# Minibinder variants against flagellar FliJ

The target is flagellar FliJ protein from Rhodospirillales: MSAKGLKTLIRLSKWNVDEKQRVLVALQGREDQILAAIQQAEQSLIHEQQVAAQDAAGVGFAYAAFANAWLARREQLMQMLEQVRQEINRARDELAEAFNQLKTYEITQKERERRAQAEMDKKEQAFLDEVGLNIHRRKDKEEG

The starting minibinder is: PPLTIEESRELLEELLDEASRIVDEWSETGDPKYVERAARVLRRAVRVLEESGDEEAISSEPLQDLVAAAAFASELADGVRRAEAEAAQ

Predicted structure:
């Protein structure tokens, strides 16, 4: 029986970390898209404010309609942003959990490898000690 | 007819080698079907060991690791199935 089970656990854990990282990156891309849409909406408002300043009497109703639609759109975008940020926080927590689990298995593997090496070193030293004792016994017999 | 202890050990090693190859394919491709296959192979390995009558192996660190690996792969496979079901509605 080998350490194949623990090796499999580590491989599965690495995949899980990679999967959680891919999810987080995708969510961060969605956040960037929402932020870009908010910036575009804000630039549209600035433009319409400049237009309205040039024609206060004739454009007032058109600007009011634009401003109402703009406020509704901005609220929608802010709600989307809050939602994606909550998903990012959850994804970040899941990545941290996956990484900690991987580290736990890797630490366990290192400890088992260190223990196995220490046992091999003990056996090698015991073998070398026996060789030395046998050489000494032979020399005692030849001199005796 | 039930396997001998030696036959069970041989089958167990084959199943663990197969699980390792499936996990390698999963790491390279990212295809979630490989996690389901790995979970099935690992669960079969657990059953082979438990049914073997190899009392020493059953009480050991290798079985504990194998059971943990099968459980972990099963949890990952369940997660994939839930994600696919949610996407399909």
């Amino acid at each position: 029986m080998s350490a194949k089970g623990l090796k499999t656990l580590i491989r599965l854990s690495k995949w899980n970390v990679d999967e959680k990282q891919r999810v987080l990156v995708a969510l961060q891309g969605r956040e960037d898209q929402i932020l870009a849409a908010i910036q575009q909406a804000e630039q549209s408002l600035i433009h319409e404010q400049q237009v309205a300043a040039q024609d206060a009497a004739g454009v007032g109703f058109a600007y009011a309609a634009f401003a109402n639609a703009w406020l509704a759109r901005r609220e929608q975008l802010m709600q989307m942003l809050e939602q994606v940020r909550q998903e990012i926080n959850r994804a970040r927590d899941e990545l941290a959990e996956a990484f900690n689990q991987l580290k736990t298995y890797e630490i366990t593997q290192k400890e088992r490898e260190r223990r196995a090496q220490a046992e091999m070193d003990k056996k090698e030293q015991a073998f070398l000690d026996e060789v030395g004792l046998n050489i000494h016994r032979r020399k005692d017999k030849e001199e005796g | 007819p039930p396997l001998t202890i030696e036959e069970s050990r041989e089958l167990l090693e084959e199943l663990l080698d197969e699980a390792s190859r499936i996990v390698d394919e999963w790491s390279e491709t990212g295809d979630p079907k490989y996690v389901e296959r790995a979970a099935r192979v690992l669960r079969r390995a657990v059953r082979v060991l438990e049914e073997s009558g190899d009392e020493e192996a059953i009480s050991s660190e290798p079985l504990q690791d194998l059971v943990a690996a099968a459980a972990f792969a099963s949890e990952l496979a369940d997660g994939v199935r839930r994600a696919e079901a949610e996407a399909a509605q």

All structures and binding outcomes here are computed predictions, not measurements.

## Contacts with the two ends of the target

How is E13->I expected to compare with the starting design, the current lead, in which binder E13 forms a salt bridge with target K4?

Binding is likely impaired, and the variant cannot be placed reliably on the target. Isoleucine has no charge to pair with the lysine, which probably accounts for the loss.

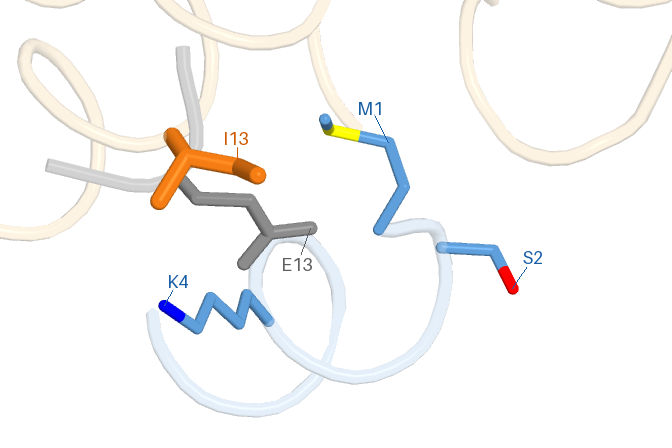
E13->I near target M1, S2 and K4, with the old side chain in gray, the new one in orange and target residues in blue. In every panel, a dashed line is a polar contact in that particular model; the text counts only contacts that most of the models share.

What happens with P62->W, at a helix 4 position that only grazes target M1 and S2?

Predicted binding stays about level, so the mutation is not carried forward. Tryptophan rests against both residues, but extra contact with this possibly mobile end of the chain seems to be worth little.

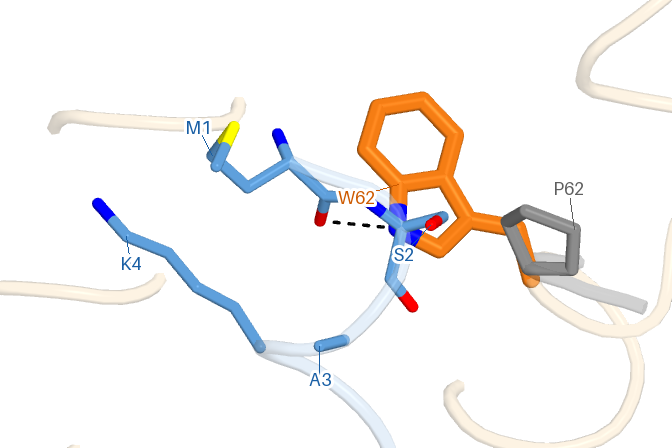
P62->W beside target M1, S2, A3 and K4.

Binder D65, also in helix 4, lies against target G5 and L6 and forms a salt bridge with target R112. Is D65->Y predicted to strengthen or weaken binding?

It is predicted to weaken it greatly, and no dependable complex emerges. Tyrosine removes the charge and may also be too large to fit against the target's helix.

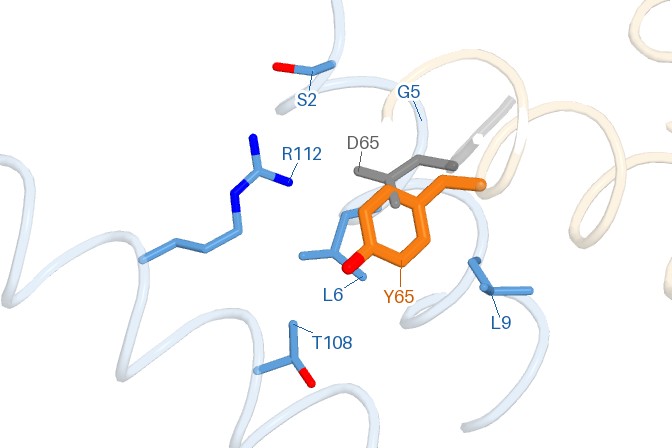
D65->Y among target G5, L6, L9 and R112.

Binder E61 touches target R112 and forms salt bridges with it and with R115. Is E61->Q one to keep, one to cut, or a matter of indifference?

Cut it: predicted binding worsens, and the binder's placement becomes uncertain. Glutamine has nearly the shape of glutamate but is neutral, which suggests that the two arginines need the charge itself.

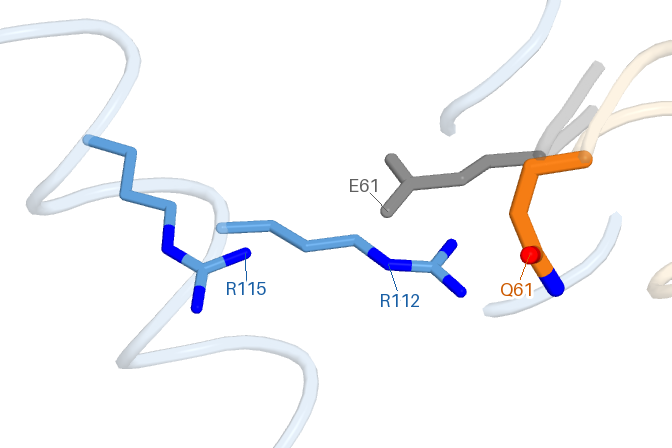
E61->Q facing target R112 and R115.

How should D65->R fare, replacing the binder aspartate that touches target G5 and L6 and pairs with R112?

Binding is expected to be severely impaired, with no trustworthy bound arrangement. A long, positive side chain probably repels target R112 where aspartate attracts it.

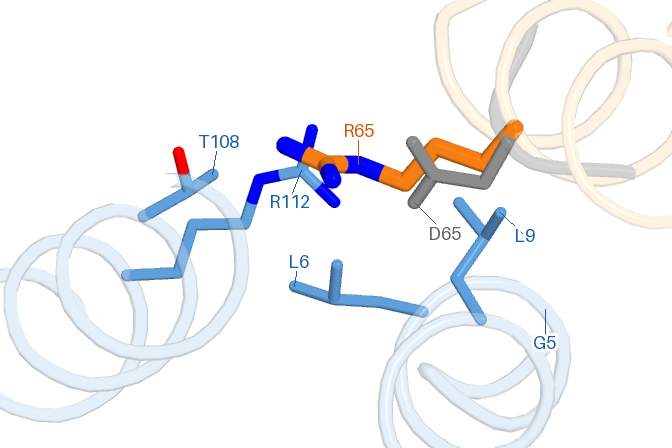
D65->R overlaid on the current lead's pose, near target G5, L6, L9 and R112.

## Along binder helix 1

What happens to binding with V23->F, given that binder V23 sits against target L12?

It is predicted to deteriorate, and the complex is no longer well defined. Both side chains are hydrophobic, so the likelier problem is a ring too large for the space valine fills.

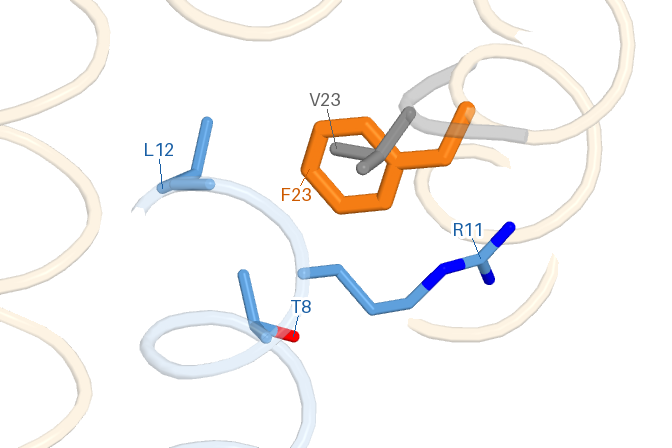
V23->F near target T8, R11 and L12.

Is E13->D, which shortens the binder acid paired with target K4, predicted to strengthen or weaken binding?

Neither: predicted binding stays about the same, and the starting design remains the current lead. Aspartate still makes the salt bridge, so charge appears to matter more than reach.

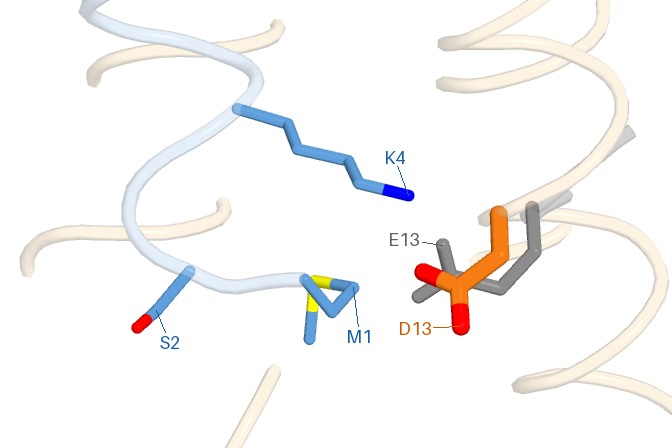
E13->D near target M1, S2 and K4.

Binder S20 makes a hydrogen bond to target R11. What is the call on S20->Y: keep, cut or indifferent?

Keep it: predicted binding improves, and this variant becomes the current lead. Tyrosine lies against target K7, while binder S27 gains a hydrogen bond to target R11. The ring may help in this setting by covering the hydrocarbon part of the lysine while the arginine retains a polar partner.

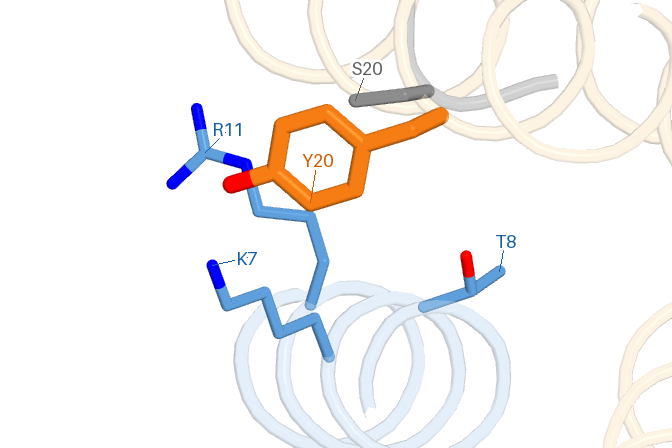
S20->Y beside target K7, T8 and R11.

## Opposite target R112

In the current lead, binder D65 touches target G5 and forms its salt bridge with R112. How is D65->K expected to compare?

Binding is predicted to be heavily impaired, and no reliable placement is found. Lysine is slimmer than arginine, but it presumably brings the same repulsion from target R112.

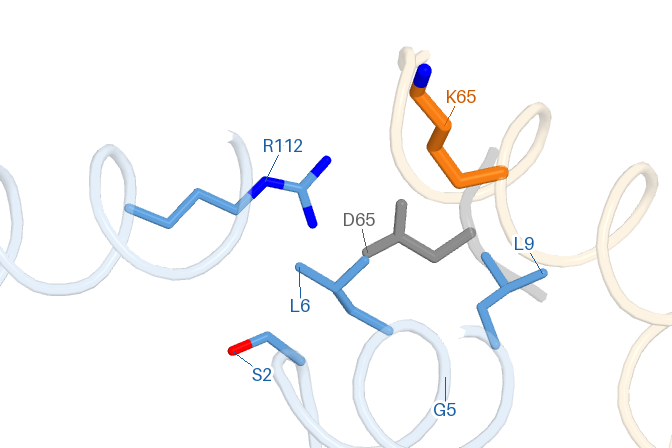
D65->K overlaid on the current lead's pose, near target G5, L6 and R112.

What happens when D65->R replaces that same partner of target G5 and R112, now with Y20 in the binder?

Predicted binding again deteriorates sharply, leaving the bound arrangement unresolved. The tyrosine on helix 1 apparently cannot make up for a reversed charge on helix 4.

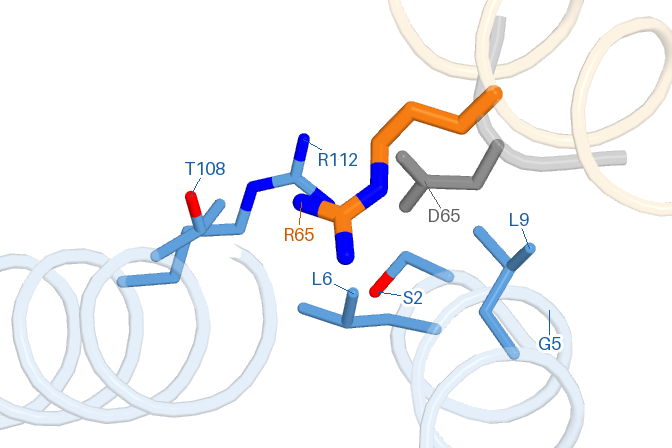
D65->R overlaid on the pose of the Y20 design, near target G5, L6, T108 and R112.

## Around target L9 and L12

Binder L42, in helix 2, rests on target T8. Is L42->F predicted to strengthen or weaken binding?

It is predicted to weaken it. Phenylalanine reaches both target T8 and L12, but binder F72 loses target L9, binder L76 loses target L12, and binder S27 loses its hydrogen bond to target R11. The larger ring may gain its contact by displacing its neighbors.

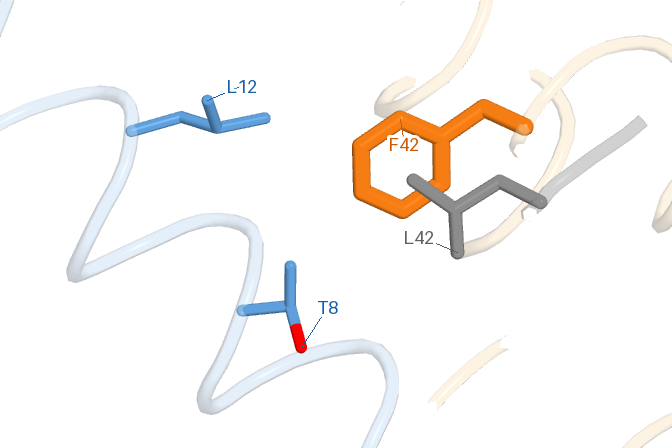
L42->F next to target T8 and L12.

Binder F72, in helix 4, spans target L9, L12, S13 and N16. Should F72->M be kept or cut, or does it make no difference?

It makes little difference: computed binding is flat, and F72 stays. Methionine covers target L9, L12 and S13 but not N16, and the bond from binder S27 to target R11 disappears. A flexible hydrophobic chain seems to serve this patch about as well as a ring.

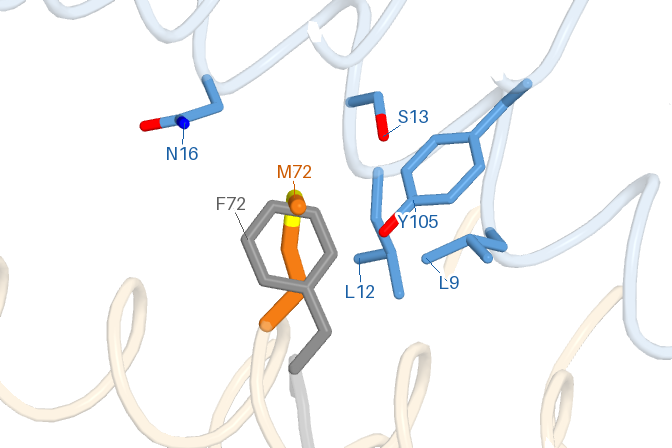
F72->M among target L9, L12, S13 and N16.

## Opposite target K4 and K7

Binder E13 now touches target M1, hydrogen bonds to its backbone and forms a salt bridge with target K4. What is the expected outcome of E13->R?

Binding is likely impaired relative to the current lead. Arginine finds no lasting contact with the target, and binder S27 loses its bond to target R11. A positive side chain is probably a poor neighbor for K4.

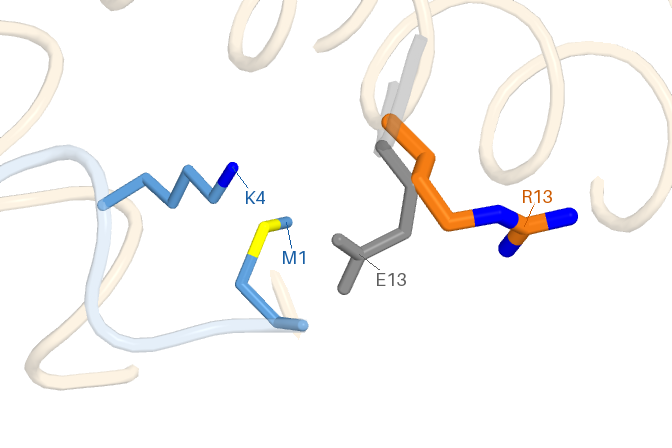
E13->R near target M1 and K4.

What happens with Y20->R, which replaces the binder ring lying against target K7?

Predicted binding deteriorates greatly, and the variant has no convincing position on the target. Repulsion is a plausible cause, since nearby target K7 and R11 are both positive.

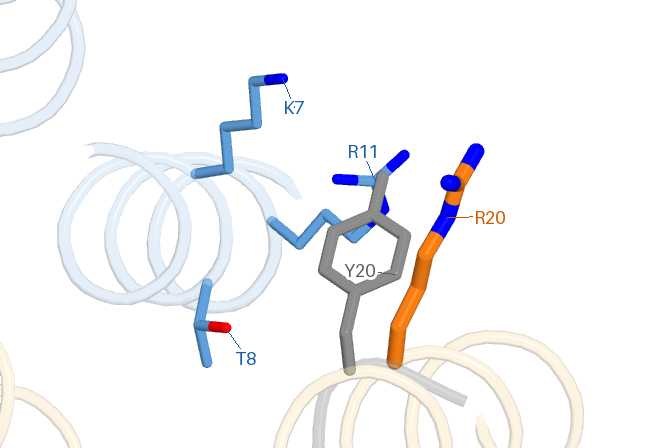
Y20->R beside target K7, T8 and R11.

## Around target W15

Binder W26, in helix 1, contacts target L12 and W15. Is W26->L predicted to strengthen or weaken binding?

It is predicted to strengthen it, making S20->Y/W26->L the current lead. Leucine touches only target W15, which binder V35 now reaches too. Binder L16 meets target M1 as binder E13 stops packing there, and binder Y20 takes over from S27 in hydrogen bonding to target R11. The smaller side chain may let the helices settle together more comfortably.

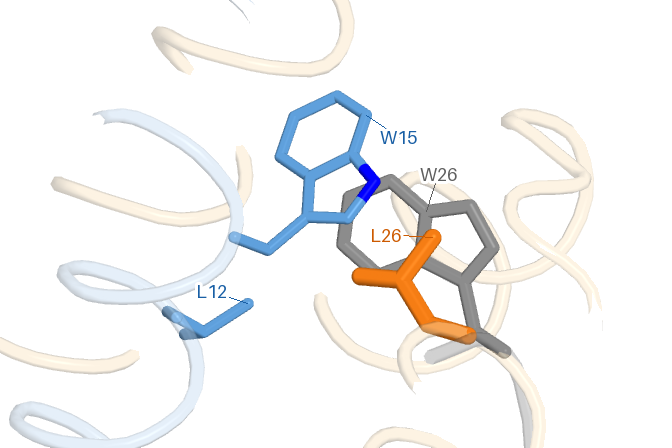
W26->L beside target L12 and W15.

With binder L26 resting on target W15, what is the call on L26->Y: keep, cut or indifferent?

Cut it, because modelled binding worsens. Tyrosine still touches target W15, but binder V35 no longer does, and binder Y20 stops packing against target R11. Like tryptophan, this bulky aromatic residue may keep its neighbors from fitting closely.

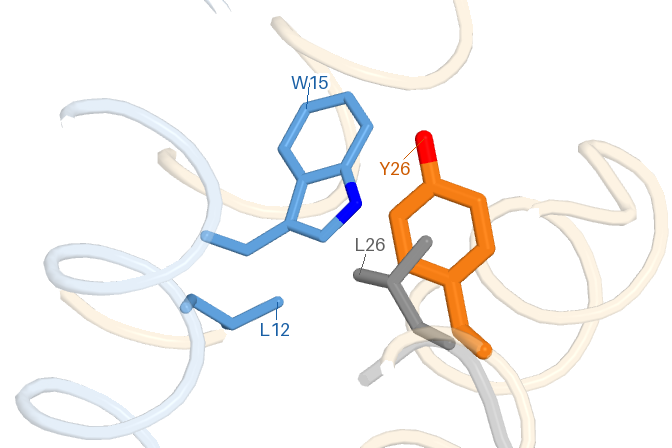
L26->Y beside target L12 and W15.

## From target M1 along the adjoining helix

Binder L63, in helix 4, has no consistent contact with the target. How is L63->G expected to compare with the current lead?

Binding is likely improved, so S20->Y/W26->L/L63->G becomes the current lead. Glycine only brushes target M1, while binder E13 gains hydrogen bonds to the backbone and side chain of target S2. The glycine's own contact does not explain the gain, though removing bulk may let the end of the target lie differently.

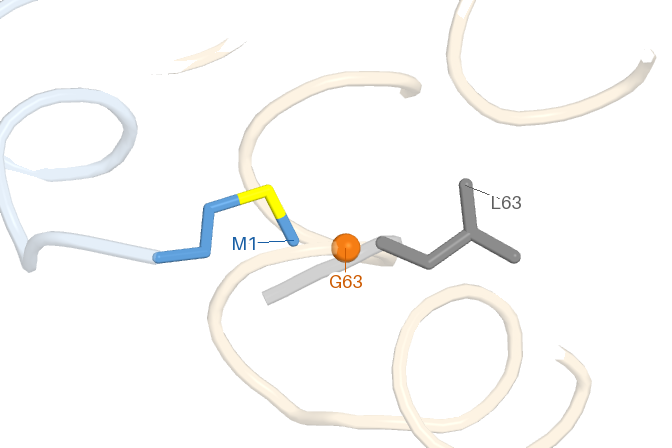
L63->G near target M1.

Binder Y20 now lies against target K4, K7 and R11 and hydrogen bonds to R11. What happens with the reversal Y20->S?

Predicted binding stays about level, and Y20 is retained. Serine keeps the bond to target R11. Binder E13 and L16 shift to target K4, leaving S2 and M1 respectively, and binder P32 meets target W15. These adjustments may offset the missing ring, so tyrosine's earlier advantage seems to depend on the surrounding sequence.

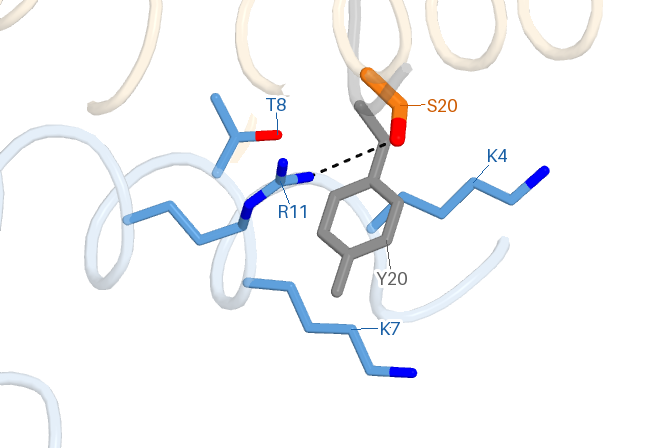
Y20->S among target K4, K7, T8 and R11.

Binder F72 now contacts target L9, L12, S13 and Q101. Is F72->L predicted to strengthen or weaken binding?

Neither: predicted binding is about the same, and the current lead is unchanged. Leucine holds target L9, L12 and S13 without reaching Q101. As with methionine, hydrophobic coverage of this patch appears to be enough.

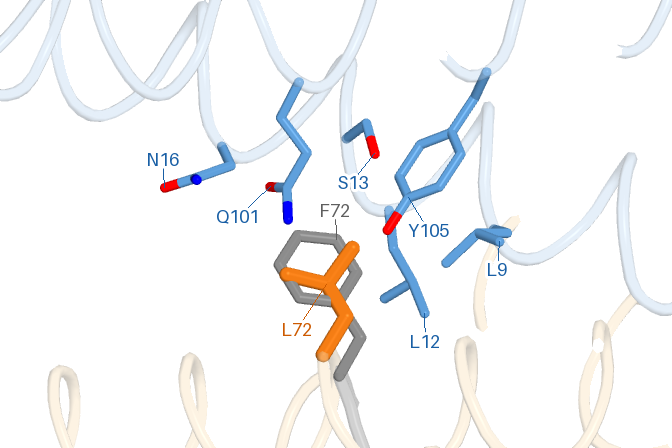
F72->L among target L9, L12, S13 and Q101.

## What FliJ wants from a binder

The best design overall is S20->Y/W26->L/L63->G, which has a confidently modelled interface and is predicted to bind far better than the start.

Its sequence is: PPLTIEESRELLEELLDEAYRIVDELSETGDPKYVERAARVLRRAVRVLEESGDEEAISSEPGQDLVAAAAFASELADGVRRAEAEAAQ

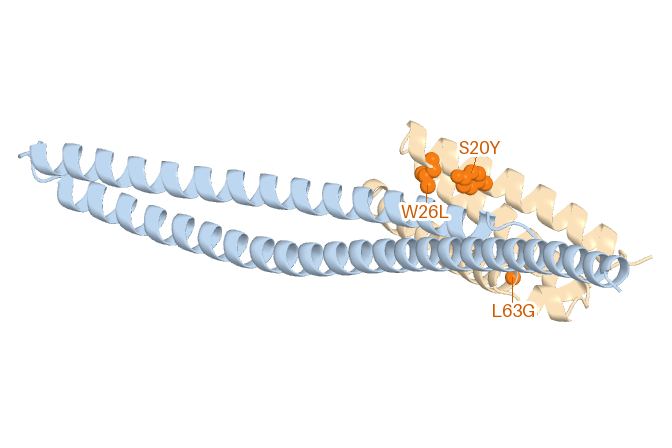
The final complex, with the target in pale blue, the binder in pale orange and the S20->Y/W26->L/L63->G positions as orange spheres.

The predictions favor acidic side chains opposite the target's basic ones. Binder D65, paired with target R112, suffers badly under every replacement tried, and binder E61 appears to need its charge for target R112 and R115. Binder position 13 accepts either acid near target S2 and K4. Binder D17 and D24 also form salt bridges, with target K4 and R11, though no variant tests them.

For packing, the predictions favor hydrophobic side chains of moderate size: valine at binder position 23, leucine at 42, and leucine at 26 against target W15. Binder position 72 takes phenylalanine, methionine or leucine over target L9, L12 and S13, flanked by the untested binder residues A68, A69 and L76. Glycine is preferred to leucine at binder position 63, and in the final design either tyrosine or serine at 20 supplies a hydrogen bond to target R11.

The predictions argue against positive charges at binder positions 13, 20 and 65, against removing the acids at 13, 61 and 65, and against aromatic bulk at 23, 26 and 42. A larger side chain can touch more of this target and still lower predicted binding, so judge each mutation by its neighbors' contacts as well as its own.